Engineer: The target is a pyridoxamine 5'-phosphate oxidase N-terminal domain-containing protein from Actinomycetes.

Target sequence: MAGLEQLGSEKYALLTTFRRDGRAVATPLWVVPDGSGLGFWTVADSGKVKRIRNSGRVTVAPCDMRGKPTGEPVEATARIGDQADFQRVAGTLKKKYGLMGRLTVLGSRLRRGADGTVVVLVS

Starting nanobody: EVQLLESGGGEVQPGGSLRLSCAASGFDLGIYQMSWYRQAPGKQREWVSEIAVTSITAYAESVKGRFTISRDNAKNTLYLQMSSLRAEDTAVYYCAKYEETMFGEEREHWGQGTLVTVKP

Here is the predicted structure of the unmutated complex.
């Protein structure tokens, strides 16, 4: 889709997921490129992960650190990645965000264990 | 400090209209998902409407076509325009600020509510 791949170069992206009743929930996230799509990292036991498992429909928009949109949303499809996807996307995230990325991923894994975080792939 | 202050409630005849306002302070309303909820006497609080950070709106089936959510970012204010009001719309209406963080924490901040009474 036009515009989706370019979002991987943004510092943050606003990922919007949807409840069964249609209610949208938006979260600003660190974003990385993943092929022609995008990768995100988040907590496995979270509402956004539950919503994606129910429906892969999402939108992604560029945003600032606090989630203010800086461009138009792009319609896309999300899925929860497997272990290989995690290693690839987390690796890219650590490179992109440096020390802050490494500390965030490590700290979360210490608190939640290895299975407590996941990656989300958007295409 | 984060505050949400609803206003515009009152008594109205069936079929009437009312505009609720929610003035936000302590944060920029335009960068959060904002919602309206209502709670009728003896009932559980129910979701009414929301406006996403991207300005996409959604409504509960019971109010579709009758209620319109909007916001004015310059005034830092959320609105709910209610029309074709019915007795079953009688409730305390609450403005809510919702966020879910990258770490999955969900936070909701609520106003004190404003009472809407639709006369039988």
């Amino acid at each position: 889709m036009a515009g989706l791949e370019q979002l991987g170069s943004e510092k943050y992206a606003l990922l919007t997921t949807f409840r069964r009743d249609g209610r949208a929930v938006a979260t600003p996230l660190w974003v990385v490129p993943d092929g022609s799509g995008l990768g995100f990292w988040t907590v496995a036991d979270s509402g956004k992960v539950k919503r994606i498992r129910n429906s892969g429909r999402v939108t992604v928009a560029p945003c600032d650190m606090r989630g203010k949109p800086t461009g138009e949303p792009v319609e896309a499809t999300a899925r929860i990645g497997d272990q290989a996807d995690f290693q690839r996307v987390a690796g890219t995230l650590k490179k992109k965000y440096g020390l802050m990325g490494r500390l965030t991923v490590l700290g979360s894994r210490l608190r939640r264990g290895a299975d407590g975080t996941v990656v989300v792939l958007v295409s | 400090e984060v505050q949400l202050l609803e206003s515009g409630g009152g008594e109205v005849q069936p079929g009437g209209s009312l505009r609720l306002s929610c003035a936000a302070s302590g944060f920029d309303l335009g960068i959060y998902q904002m919602s309206w909820y209502r709670q009728a006497p003896g009932k559980q609080r129910e979701w009414v409407s929301e406006i996403a950070v991207t300005s996409i709106t959604a409504y509960a089936e019971s109010v579709k076509g009758r209620f319109t959510i909007s916001r004015d970012n310059a005034k830092n204010t959320l609105y709910l325009q209610m029309s074709s009001l019915r007795a079953e719309d009688t409730a305390v209406y609450y403005c809510a600020k919702y966020e879910e963080t990258m770490f999955g924490e969900e936070r909701e901040h609520w106003g004190q509510g404003t009472l809407v009474t639709v006369k039988p």

Analyst: Every structure and binding effect here is a computed prediction rather than a measurement.

Engineer: With residues numbered sequentially along each chain, what does Thr101Gln in the nanobody's CDR3 do?

Analyst: It is a predicted loss. Thr101 hydrogen-bonds through its backbone to target Lys48. Glutamine could in principle do the same, but the design has no reliable pose, so the cause is unclear.

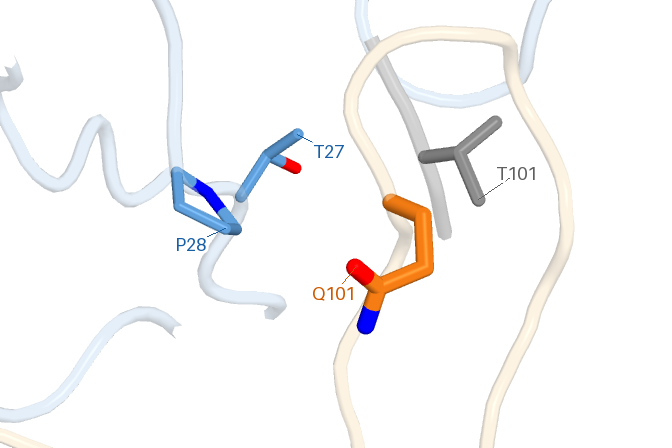
Thr101Gln near target Thr27 and Pro28, with the old side chain gray, the new one orange and target residues blue. Each close-up shows one of several predicted models, with close polar atoms joined by dashes; the description keeps to bonds found in a majority of the models.

Engineer: What about Glu50Trp in CDR2 with Glu100Tyr in CDR3?

Analyst: That design is predicted to bind worse, and its placement is uncertain. Glu50 forms a salt bridge with target Arg23, and Glu100 with target Lys48 and Arg51. Neutral aromatics cannot replace those charge pairs, though either mutation could be responsible.

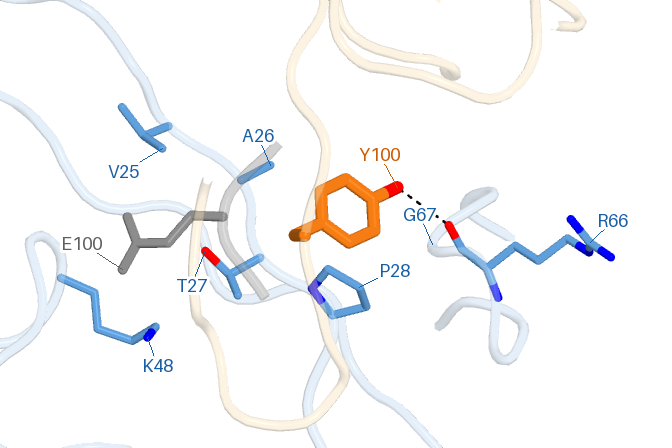
Glu100Tyr near target Thr27, Pro28 and Lys48.

Engineer: And Gln33Asp in CDR1?

Analyst: A large predicted gain makes this the parent sequence. Gln33 hydrogen-bonds to the backbone of target Ala24, whereas the shorter aspartate bonds to that of Ala26 on the same strand. Binder Asp28 gains a salt bridge to target Arg66 and binder Ile56 meets target Phe18, although binder Glu50 loses its salt bridge. The shorter reach may seat the loops better.

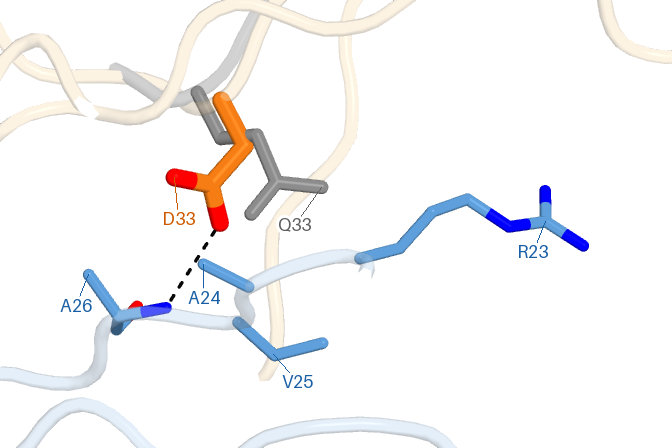
Gln33Asp beside target Ala24, Val25 and Ala26.

Engineer: How does Val53Tyr in CDR2 fare with Gly104Asp in CDR3?

Analyst: The pair is predicted to be very damaging. Val53 nestles against target Leu14, Ala26 and Pro69, while Gly104 grazes target Ser46 and Lys48. Either larger residue may crowd its site, but there is no dependable pose to confirm it.

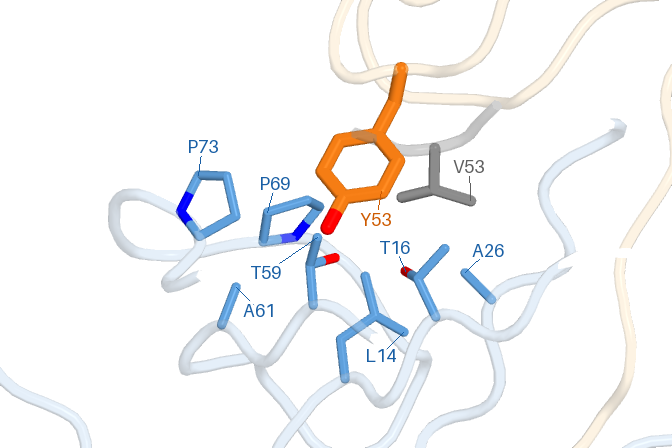
Val53Tyr near target Leu14, Ala26 and Pro69.

Engineer: Suppose Glu50Tyr comes with Met102Asn in CDR3.

Analyst: Predicted binding is much worse, with no settled arrangement. In the parent sequence, Glu50 lies against target Arg23 and bonds to the Ala24 backbone, and Met102 rests on target Leu29. Short, polar asparagine probably suits that nonpolar contact poorly, but its effect cannot be separated from the tyrosine's.

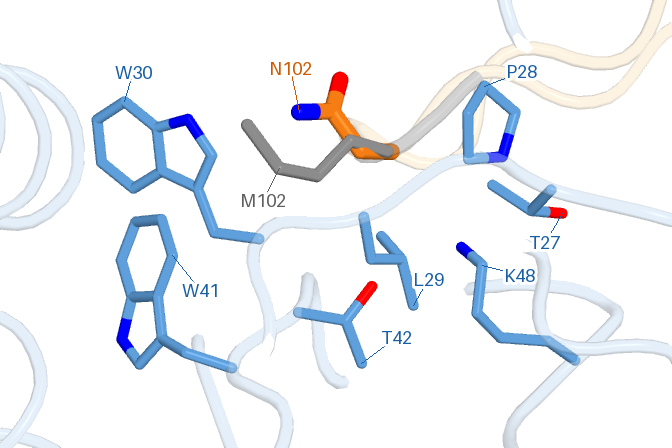
Met102Asn near target Leu29, Trp30 and Trp41.

Engineer: What happens with Ile31Tyr in CDR1 and Tyr98Arg in CDR3?

Analyst: They bring a large predicted loss. Tyr31 keeps isoleucine's contacts with target Arg66 and Lys68. Position 98, however, trades packing against target Val25 for a positive charge near target Arg19, which plausibly repels it. The binder's Asp28 salt bridge and Glu50 hydrogen bond also disappear.

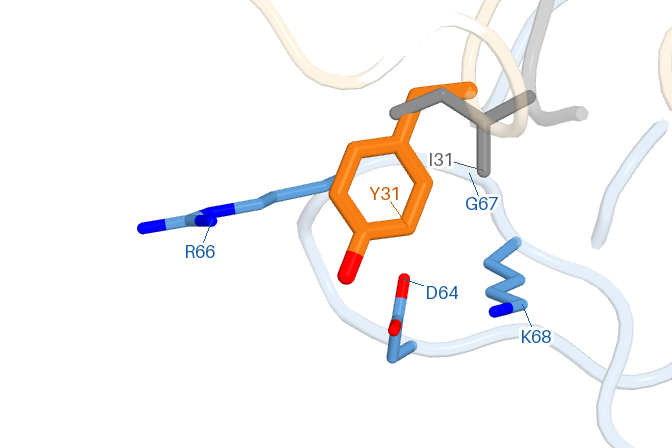
Ile31Tyr beside target Arg66 and Lys68.

Engineer: And Tyr98His alone?

Analyst: It is predicted to bind far worse. Histidine leaves target Val25 and only brushes Arg23, although binder Met102 gains contact with target Trp41. The smaller, more polar ring seems a poor partner for valine.

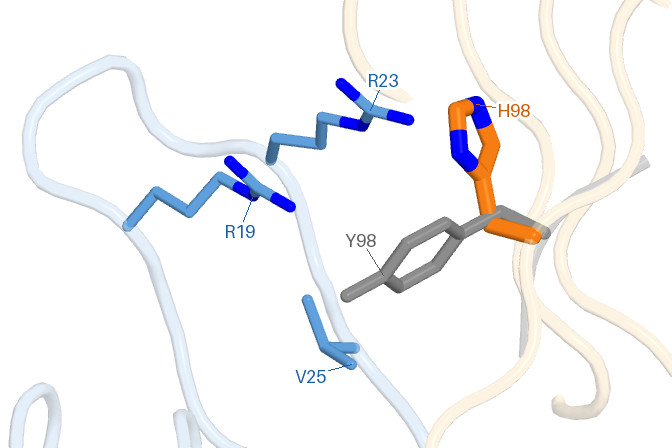
Tyr98His near target Arg19, Arg23 and Val25.

Engineer: What does Asp33Leu do?

Analyst: The predicted loss is large. Leucine's side chain cannot hydrogen-bond to the backbone of target Ala26 and leans on Arg23 instead. The binder shifts and makes some new contacts, but its Asp28 and Ile31 lose their hold on the target's Arg66 loop. Aspartate's bond may help set the orientation.

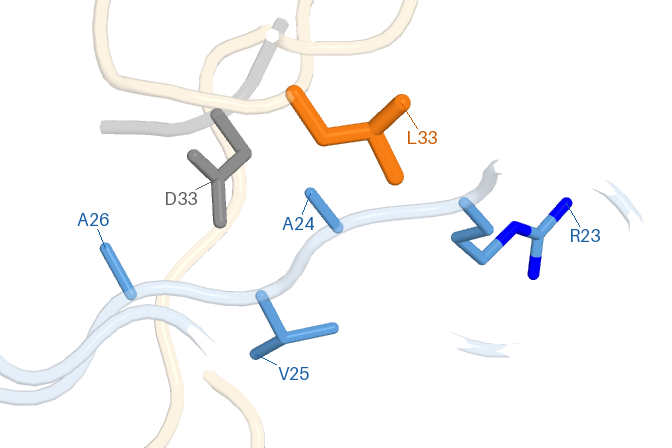
Asp33Leu beside target Arg23 through Ala26.

Engineer: How about Ile31Gln?

Analyst: It is predicted to be strongly damaging. Ile31 lies against target Arg66 and Lys68, perhaps using their hydrocarbon stems, which would suit polar glutamine less. The new contacts cannot be assigned reliably.

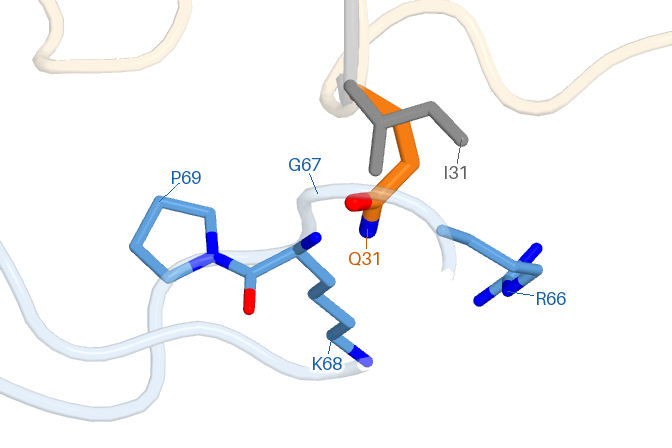
Ile31Gln overlaid on the parent sequence's pose, near target Arg66 and Lys68.

Engineer: And Glu105Gly in CDR3?

Analyst: Predicted binding falls sharply, and the pose becomes uncertain. Glu105 has no lasting target contact, so contacts do not explain this. Glycine might make the loop too flexible.

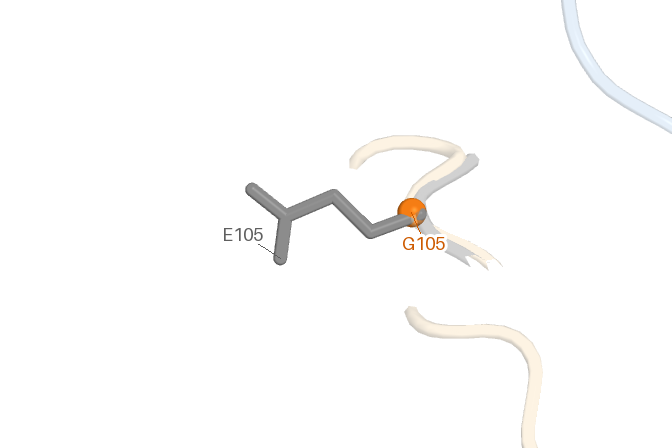
Glu105Gly, with no target residue close enough to draw.

Engineer: What about Glu99Gln in the same loop?

Analyst: It is predicted to be advantageous and joins the parent sequence. Glu99 has no steady partner, while glutamine lightly touches target Pro28 and Arg66. Binder Ala58 now meets target Arg23, and binder Met102 meets target Trp41, so the benefit of removing this charge may be indirect.

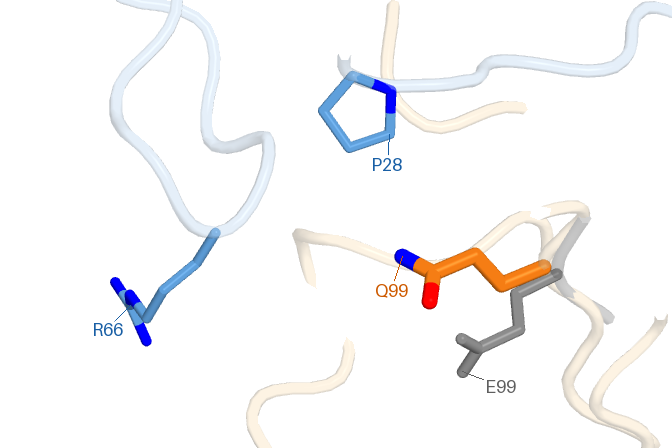
Glu99Gln near target Pro28 and Arg66.

Engineer: How do Glu100Asp and Thr101Leu fare together?

Analyst: They give a large predicted loss and no trustworthy pose. Besides its salt bridges, Glu100 bonds to target Thr27 and the backbone of Gly47 and Lys48, while Thr101's backbone bonds to target Lys48. Aspartate keeps the charge but may be too short for this network. Leucine could also contribute.

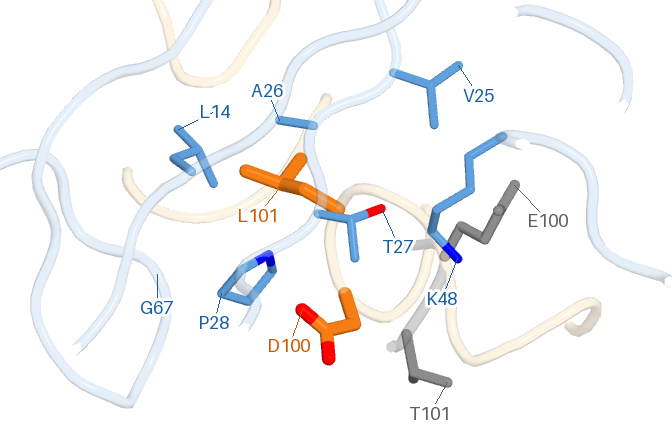
Glu100Asp and Thr101Leu overlaid on the parent sequence's pose, near target Thr27 and Lys48.

Engineer: And Asp33Glu with Gly104Gln?

Analyst: This design is predicted to bind much worse and cannot be placed with confidence. A longer acid may misalign the bond to target Ala26, or glutamine may not fit where glycine skims target Val43, Ser46 and Lys48.

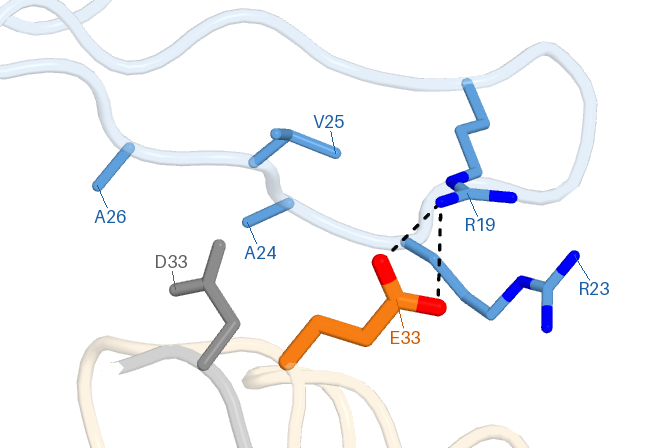
Asp33Glu near target Arg23, Val25 and Ala26.

Engineer: What comes of Val53Phe with Ala58Asp, both in CDR2?

Analyst: A steep predicted loss follows, with the geometry unresolved. Phenylalanine may overfill valine's site by target Leu14, Ala26 and Pro69. Aspartate might disturb alanine's contact with target Arg23 despite the complementary charge. Neither effect is isolated.

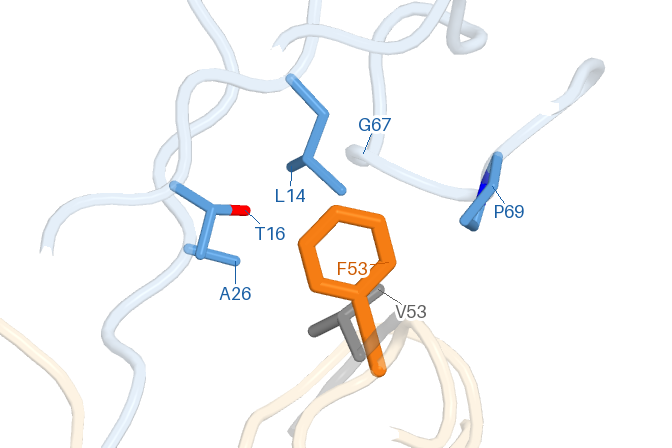
Val53Phe overlaid on the parent sequence's pose, near target Leu14, Ala26 and Pro69.

Engineer: And Thr54Val in CDR2 with Tyr98Phe?

Analyst: The design is predicted to bind better, and both mutations are kept. Thr54 only grazes target Leu14 and Thr16, whereas valine sits against target Pro73. Tyr98 has just faint contact with target Arg19 and Val25 in the parent sequence, while phenylalanine packs against Val25, as binder Asp33 now does too. Each mutation removes a hydroxyl, which may suit these nonpolar surfaces, but neither can take sole credit.

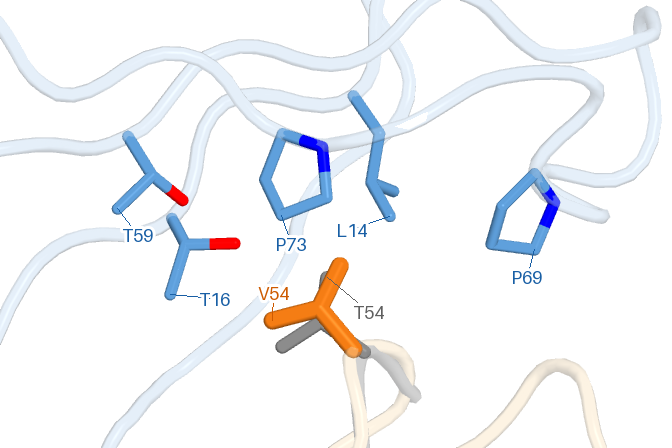
Thr54Val near target Leu14, Thr16 and Pro73.

Engineer: Which design is best overall?

Analyst: The one carrying Gln33Asp, Thr54Val, Tyr98Phe and Glu99Gln. It has a confidently modeled interface and is predicted to bind far better than the start.

Its sequence: EVQLLESGGGEVQPGGSLRLSCAASGFDLGIYDMSWYRQAPGKQREWVSEIAVVSITAYAESVKGRFTISRDNAKNTLYLQMSSLRAEDTAVYYCAKFQETMFGEEREHWGQGTLVTVKP

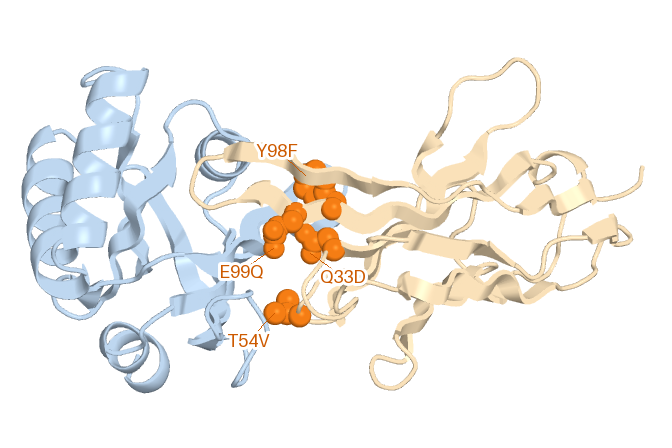
The final complex, with the target pale blue, the binder pale orange and side chains that differ from the start as orange spheres.

Engineer: So what does this target want from a binder?

Analyst: The predictions favor well-placed acids: binder Asp33 at the backbone of target Ala26, Glu50 at target Arg23 and Ala24, Asp28 by target Arg66, and Glu100 by target Lys48 and Arg51. At binder position 99, neutral glutamine is preferred to glutamate.

Around these they favor nonpolar packing: binder Ile31 on target Arg66 and Lys68, valines at 53 and 54 on target Leu14, Pro69 and Pro73, Phe98 on target Val25, and Met102 and Phe103 around target Trp41.

They disfavor leucine at binder position 33, glutamine at 31 or 101, histidine at 98 and glycine at 105. Aromatics at 50 or 53, arginine at 98 and replacements for Glu100, Met102 or Gly104 also look risky, though that evidence comes only from paired mutations.